# Fitting a nanobody to heme-binding protein 1

How does a binder grip a surface where greasy side chains sit among charged ones? This site on heme-binding protein 1 isoform X1, from Eurytemora carolleeae, mixes isoleucines and leucines with acids and arginines across helix, strand and loop. A nanobody must cover the hydrocarbon while leaving each charge either water or a partner. None of these binders has been made or assayed, so all structures and outcomes are computed.

Target sequence: MLLLLVLFINSVAGESETAPYQVLKEHDGWEEREFPTTKWISTKVVSKEGVQDSPEHSKAFRKLFNYIDGQNSQGLKIPMTTPVTEKIFLSDSGSNFTMSFYIPSNLQNNPPLPKDSTVFIEERAANKHVHWSKVVSKRFGGRPDDAEYSIQAEELYLLAVRAGLDVSIIPRWTAGYDAPDVVNNRRNEVWLQIRSS

Starting nanobody: QVKLEESGGGSVQAGGSLRLSCAASGHTYNILIMGWFRQVPGKEREGVARILTRNGKTWYADSVRDRFTISQDNAKNTVYLQMNSLKLEDTAIYYCTLLQFEKLNKYKVSEVWGQGTQVTVSS

Co-folded model of the target and the binder:
């Protein structure tokens, strides 16, 4: 019974749905990607203490979790997806960031509206004319803090420039794929926008 | 142009200390990161310590954590690397680096490297 229950739970629980992307080109330790038009549930934050290291990070996460846990117009419990993203702009007074969860594919056409006025549906549109949906991405492990994320974004920027790409250091994205209790083989990413040529 | 001037390198016995300095001169524009890399001949450069100059947050390689301390004096555009409890394997050329926003394009950064300073640790 216990072995069958464990196998059944693993089979039913499966992997969380992951936001779609197309790999355009692989490099050594990083890649070029294109994102399709998708909707995300988002909240904006102004932080005095950075992003990952900020108490505002936990508050933002709770707002988005409340939305998927039923704080929406339909009272739906929505499965958690990956990644959790932060879109980050550097500012004079601190870090402004937007935290987002990917809305599962079965709700993409008509996602329920958030009840919390500080939470909104964000459409990340592919735009052929601007190519802002194209990014470079670098994967790394561990439990990065803001310093590690910043260093990884810098390294990605320099790698991309050496490869002849026109990339922007602002904004940048961080992407987390793992729950806090996952110890091994953690997946974290930084993304930088490829500017149109 | 921005130039980086390192100082404070030299020879020291194992267990000793050295303090490196790196001063940026010229037109600096919104410095993002300053820090130190090192290179042993025949090996790849490795990051040692970096500081995000706007908020003072620091990063250290595992091999130097708790022995090295990076600090900054923003009024002088200068960073320091205090190296304590030096080991034979800390022998390398140490390079100061700077990453700053470009003046005419805030979406871009430029990287500047110093000439390097030799640190030699002997038994």
């Amino acid at each position: 019974m216990l072995l069958l229950l464990v196998l059944f739970i693993n089979s039913v629980a499966g992997e969380s749905e992951t936001a779609p992307y197309q790999v355009l080109k692989e490099h050594d330790g990083w890649e070029e990607r294109e994102f399709p038009t998708t909707k995300w549930i988002s909240t904006k934050v102004v932080s005095k203490e950075g992003v990952q290291d900020s108490p505002e990070h936990s508050k933002a996460f709770r707002k988005l979790f409340n939305y998927i846990d039923g704080q929406n117009s339909q009272g739906l419990k929505i499965p958690m997806t990956t990644p959790v993203t932060e879109k980050i702009f550097l500012s004079d007074s601190g870090s402004n960031f937007t935290m987002s969860f990917y809305i599962p594919s079965n709700l993409q056409n008509n996602p329920p509206l958030p009840k919390d006025s500080t939470v909104f549906i964000e459409e990340r549109a592919a735009n052929k004319h601007v190519h802002w949906s194209k990014v470079v991405s670098k994967r790394f492990g561990g439990r990065p803090d803001d310093a590690e994320y910043s260093i990884q974004a810098e390294e990605l920027y320099l790698l991309a420039v050496r490869a002849g790409l026109d990339v922007s250091i602002i904004p940048r994205w961080t992407a987390g794929y793992d729950a806090p209790d996952v110890v091994n083989n953690r997946r974290n990413e930084v993304w930088l926008q490829i500017r149109s040529s | 142009q921005v130039k980086l001037e390192e100082s404070g390198g030299g020879s020291v016995q194992a267990g000793g200390s050295l303090r490196l300095s790196c001063a940026a001169s010229g037109h600096t524009y919104n410095i993002l990161i300053m820090g130190w890399f090192r290179q042993v001949p025949g090996k790849e450069r490795e990051g040692v310590a970096r500081i995000l100059t706007r908020n003072g947050k620091t990063w250290y390689a595992d091999s130097v954590r708790d022995r090295f301390t990076i600090s900054q004096d923003n009024a002088k555009n200068t960073v320091y690397l205090q190296m304590n409890s030096l080991k034979l394997e800390d022998t390398a050329i140490y390079y100061c680096t700077l990453l700053q926003f470009e003046k005419l394009n805030k979406y871009k950064v430029s990287e500047v490297w110093g000439q390097g300073t030799q640190v030699t640790v002997s038994s």

Numbering runs sequentially along each chain, without an antibody scheme. In the starting model, binder Ile33 of CDR1 and Arg50, Leu52 and Trp59 of CDR2 meet the target helix around Ile151. The binder's CDR3 reaches from that helix to the target loop spanning Asp166 to Ile170. Every mutation is in the binder, and each trial is compared with the running best, initially this starting design.

## Trial 1: L99V and Y107S

What happens when two CDR3 side chains shrink together?

Prediction: Computed binding goes down. Before the change, Leu99 rests against target Glu154, while Tyr107 lies against target Ser168, Ile170 and Arg195 and shares a backbone hydrogen bond with Ile169. The variant has no reliable placement. Lost packing is a plausible cause, but neither mutation can be singled out.

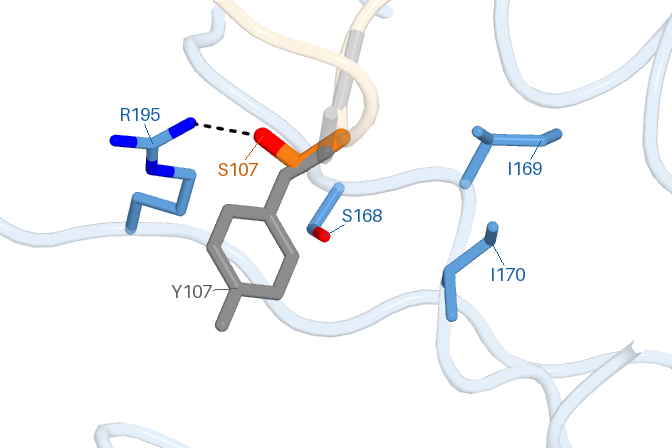
Y107S, with the old side chain gray, the new one orange, and target Ser168, Ile169, Ile170 and Arg195 blue. Here and below, any dashes link polar atoms that lie close in one sampled model; the description keeps to bonds found in a majority of the models.

## Trial 2: L32I and L99I

Can isoleucine stand in for leucine in CDR1 and CDR3?

Prediction: Computed binding goes down sharply. Leu32 only grazes target Leu90, and Leu99 meets target Glu154; where their replacements sit is uncertain. Isoleucine branches closer to the backbone, so shape may matter at either position even when size is unchanged.

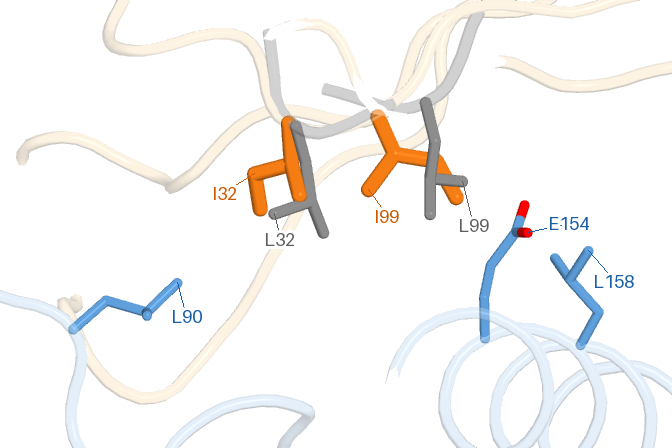
L99I and L32I beside target Leu90, Glu154 and Leu158.

## Trial 3: F101I and Y107G

What if CDR3 trades two aromatic residues for isoleucine and glycine?

Prediction: Computed binding falls steeply. Phe101 covers target Ile169 and Ile170, on the same loop that Tyr107 contacts. Without the rings, no convincing bound arrangement emerges, perhaps because together they supply much of the cover for that hydrophobic patch.

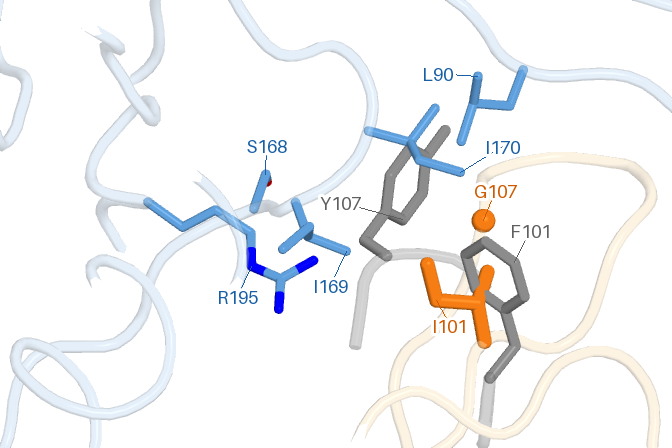
Y107G and F101I with target Leu90, Ser168, Ile169, Ile170 and Arg195.

## Trial 4: L104S

How does a small, polar serine fare in place of this CDR3 leucine?

Prediction: Computed binding goes up, and L104S enters the running best. Neither residue touches the target consistently, so contacts do not explain the gain. Serine may suit a position facing water, or favor a useful loop shape.

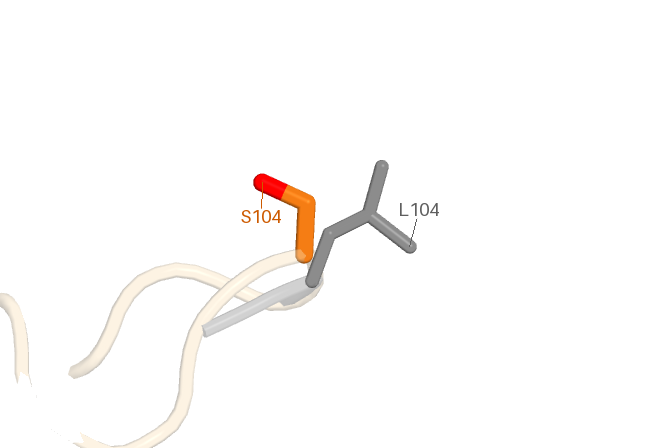
L104S, with no target residue near enough to draw.

## Trial 5: Y107W

What does a larger aromatic ring do here in CDR3?

Prediction: It sends computed binding far down. In the running best, Tyr107 leans on target Ser168 and Arg195 and pairs its backbone with Ile169. The tryptophan variant cannot be placed with confidence. Its broader ring may fit poorly while the backbones stay paired.

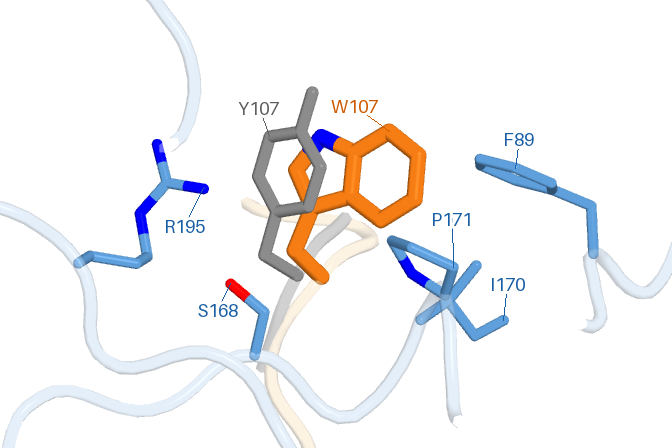
Y107W among target Phe89, Ser168, Ile170, Pro171 and Arg195.

## Trial 6: R50M and Y107V

Suppose nonpolar residues replace a CDR2 arginine and the CDR3 tyrosine?

Prediction: Computed binding drops a long way. Arg50 lies against target Ile151 and Tyr107 against the target loop, so the pair alters separate parts of the interface. The new geometry is unresolved, and the cost could come from losing the charge, the ring or both.

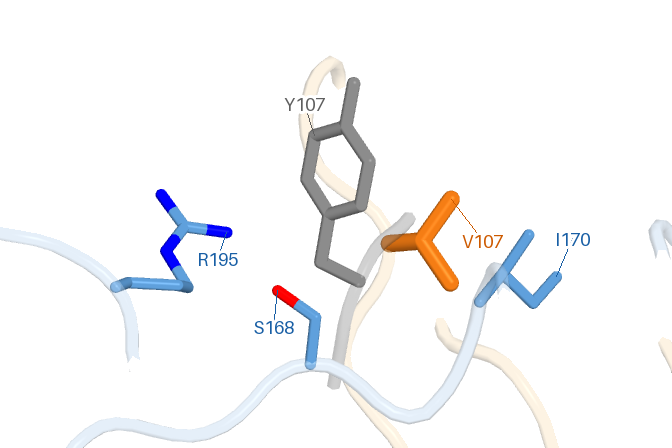
Y107V overlaid on the earlier design's pose, with target Ser168, Ile170 and Arg195.

## Trial 7: K108G

What follows from removing this CDR3 side chain?

Prediction: Computed binding goes down heavily. Lys108 forms a salt bridge with target Asp166 and a hydrogen bond to the backbone of target Val167. Glycine has no charge to offer and loosens the chain, either of which could explain why the variant finds no dependable position.

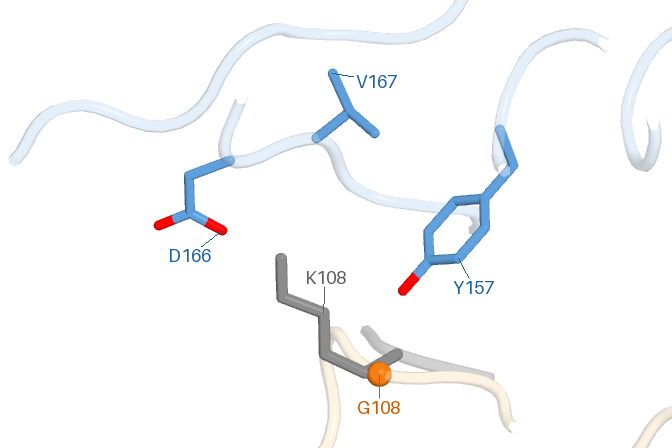
K108G superimposed on the earlier design's pose, near target Tyr157, Asp166 and Val167.

## Trial 8: V109I

Does an extra carbon make a difference at this CDR3 position?

Prediction: Computed binding holds about level, and the running best keeps valine. Both residues nestle against target Tyr157 and Ile169 and hydrogen-bond to Tyr157 through their backbone. Isoleucine also reaches target Glu154, and binder Phe101 picks up target Leu90. There seems to be room here, but added contact brings no clear benefit.

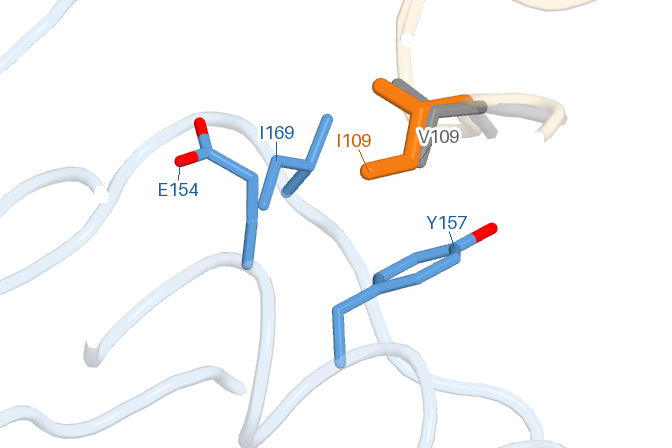
V109I next to target Glu154, Tyr157 and Ile169.

## Trial 9: R50F

How does phenylalanine compare with the CDR2 arginine?

Prediction: Computed binding is far lower. Arg50 contacts target Ile151, which might seem a good partner for a ring, yet the variant's placement is unreliable. The helix is also acidic, and Arg50 pairs with target Glu154 in the starting model, so a flexible, positive side chain probably suits it better.

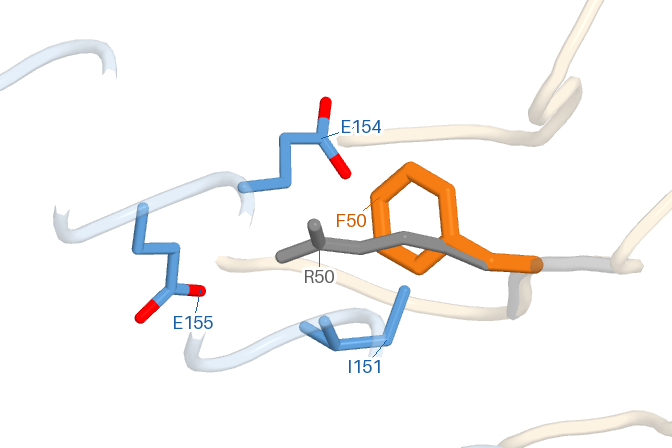
R50F laid onto the earlier design's pose, with target Ile151, Glu154 and Glu155.

## Trial 10: R50Q and V109P

What about glutamine in CDR2 together with proline in CDR3?

Prediction: Down goes computed binding, by a wide margin. Glutamine shortens and neutralizes the side chain beside target Ile151. Proline lacks an amide hydrogen and could disturb Val109's backbone bond to target Tyr157. With no trustworthy structure for the pair, both explanations remain inferences.

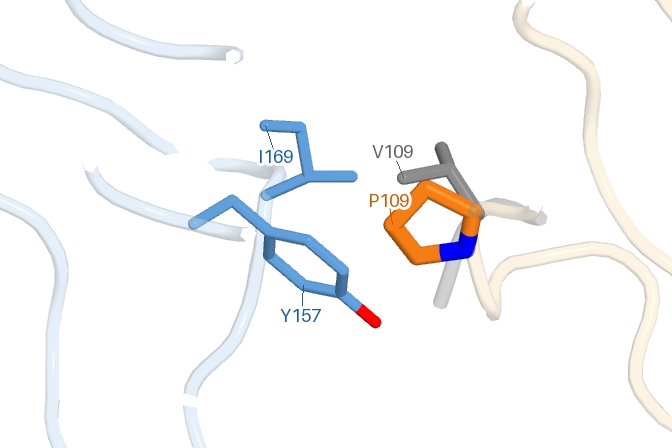
V109P placed on the earlier design's pose, beside target Tyr157 and Ile169.

## Trial 11: F101I and N105H

What if CDR3 loses a ring at one position and gains one at another?

Prediction: Computed binding goes far down. Phe101 sits over target Ile169 and Ile170, whereas Asn105 merely brushes target Arg195. That makes the missing phenylalanine the likelier cause, though the variant's contacts are uncertain and histidine could contribute.

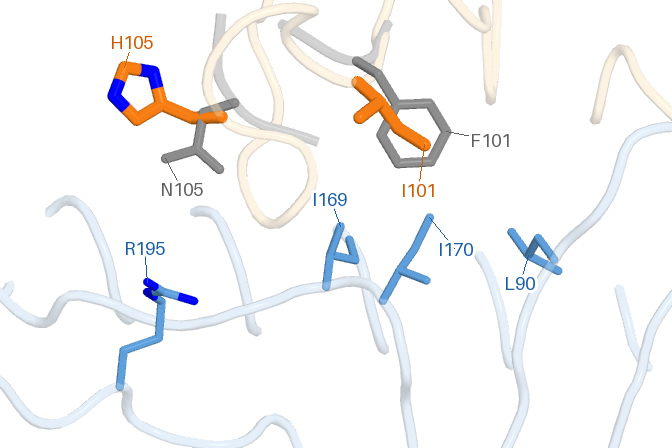
F101I and N105H with target Leu90, Ile169, Ile170 and Arg195.

## Trial 12: Y107L

Can leucine take over from the CDR3 tyrosine?

Prediction: Computed binding drops sharply. Tyrosine's fit against target Ser168 and Arg195 gives way to an ill-defined complex. Tryptophan and leucine each lose alone, and serine, glycine and valine lose in pairs, which suggests a preference for tyrosine's particular shape and polar tip.

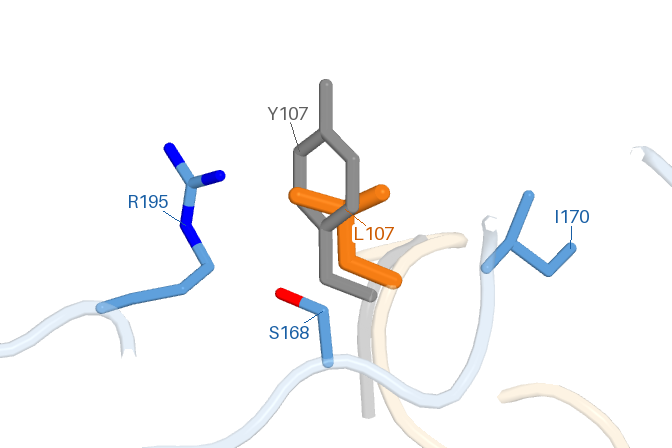
Y107L near target Ser168, Ile170 and Arg195.

## Trial 13: L99R

What does a positive charge do near the start of CDR3?

Prediction: It takes computed binding steeply down. Leu99 contacts target Glu154, so a salt bridge looks possible, but the arginine variant settles into no clear arrangement. Valine and isoleucine also appear here only in losing pairs, so leucine's shape may count for more than a nearby charge.

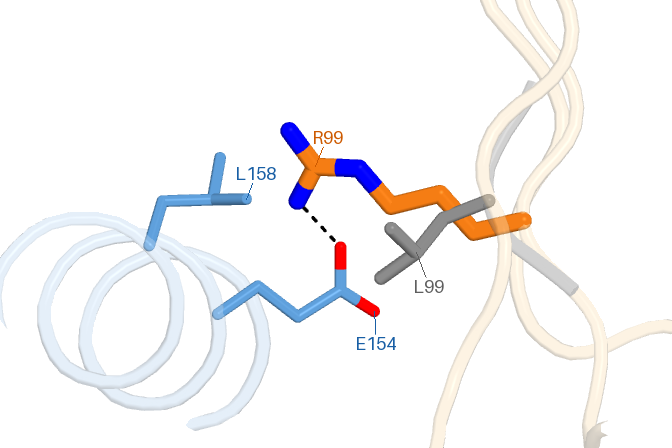
L99R beside target Glu154 and Leu158.

## Trial 14: L32Y and T58P

How do tyrosine in CDR1 and proline in CDR2 fare together?

Prediction: Computed binding goes up, and both join the running best. Where Leu32 only skims target Leu90, Tyr32 packs against it and hydrogen-bonds to target Arg172. Pro58, like threonine, hardly reaches target Ala147. The ring and hydroxyl offer a visible explanation, but proline may help by stiffening CDR2, and their shares are unknown.

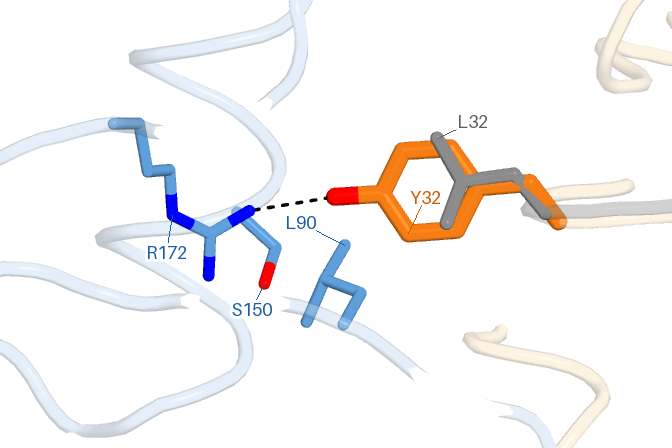
L32Y with target Leu90, Ser150 and Arg172.

## Trial 15: N30R and N105D

What if asparagines in CDR1 and CDR3 take on opposite charges?

Prediction: Computed binding rises, and the running best takes both mutations. Neither asparagine has a lasting contact, whereas Arg30 forms a salt bridge with target Asp92 and Asp105 with target Arg195. Together these pairings appear to outweigh the loss of binder Lys108's hydrogen bond to target Val167.

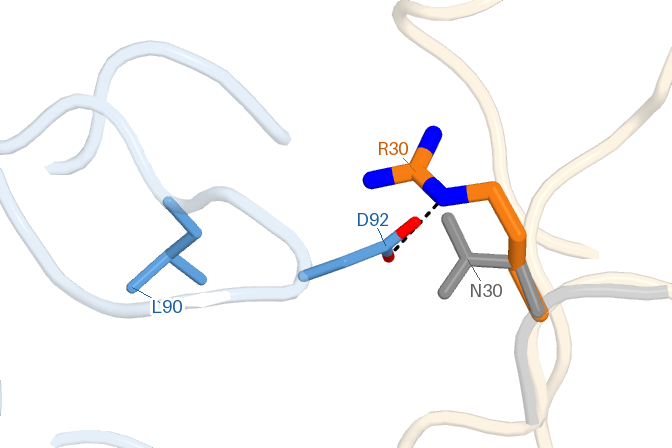
N30R near target Leu90 and Asp92.

## Trial 16: K106G

What happens when this CDR3 lysine becomes glycine?

Prediction: Computed binding goes down sharply. Lys106 scarcely meets target Ile170, and glycine only grazes that residue and Ile169. The losses lie elsewhere: binder Leu52, Phe101 and Asp105 give up their contacts with target Ala147, Ile169 and Arg195, respectively. A more flexible loop may hold its neighbors less precisely.

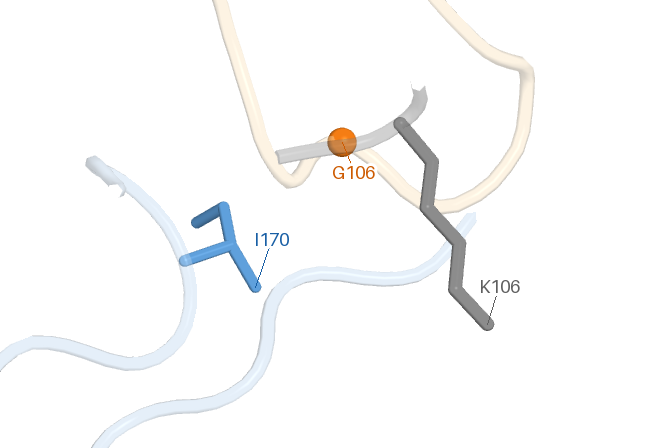
K106G beside target Ile170.

## Trial 17: F101T

How does threonine serve in place of the CDR3 phenylalanine?

Prediction: Computed binding falls a long way. Phe101 covers target Ile169 and Ile170, while Thr101 keeps no stable contact. This single mutation isolates the position and, in line with both F101I pairs, suggests that the patch needs a large hydrophobic ring.

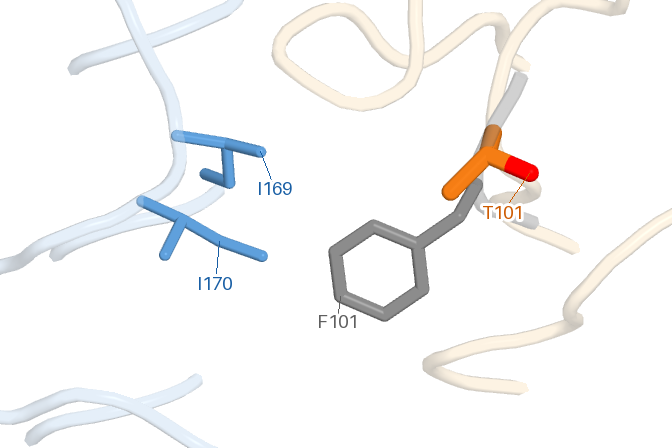
F101T with target Ile169 and Ile170.

## Trial 18: K106G and K108R

What if the glycine mutation comes with a nearby swap of lysine for arginine?

Prediction: Computed binding goes far down. Arg108 preserves the salt bridge to target Asp166 and, like lysine, sits near the positive target Arg195. Gly106 loses lysine's faint touch on target Ile170. Binder Trp59 gains target Ala147, but binder Leu52 loses it, and Arg30 parts from target Asp92. Since K106G is costly alone, arginine need not be responsible.

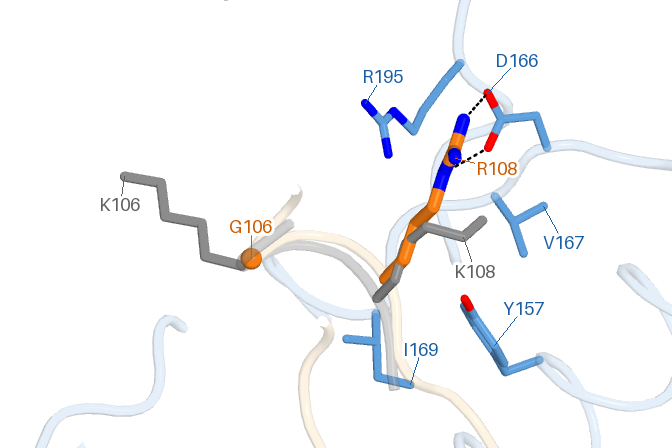
K108R and K106G with target Tyr157, Asp166, Val167, Ile169 and Arg195.

## The design with N30R, L32Y, T58P, L104S and N105D

The overall best comes from trial 15, with computed binding far above the start and a confidently modelled interface. In this model, Tyr32 still rests on target Leu90, though its hydrogen bond to Arg172 is absent. Binder Arg54 hydrogen-bonds to the backbone of target Ser91.

Final sequence: QVKLEESGGGSVQAGGSLRLSCAASGHTYRIYIMGWFRQVPGKEREGVARILTRNGKPWYADSVRDRFTISQDNAKNTVYLQMNSLKLEDTAIYYCTLLQFEKSDKYKVSEVWGQGTQVTVSS

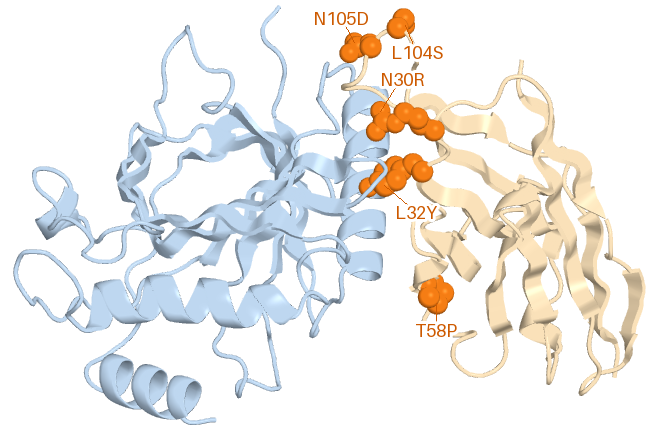
The whole final complex, with the target pale blue, the binder pale orange and side chains that differ from the start as orange spheres.

So what does this target want? Along its loop, the predictions favor binder Phe101 over the isoleucines, Tyr107 with its backbone paired to target Ile169, a positive residue at 108 for target Asp166, and valine or isoleucine at 109. Along its helix, they favor keeping binder Arg50 and Leu99. Binder Ile33, Leu52 and Trp59 also pack there, but no trial varies them.

Around that core, predicted gains come from binder Ser104, from Tyr32 with Pro58, and from Arg30 with Asp105, whose charges complement the target's. The predictions argue against replacing the rings at binder positions 101 and 107, neutralizing 50, putting arginine at 99, or introducing glycine at 106 or 108.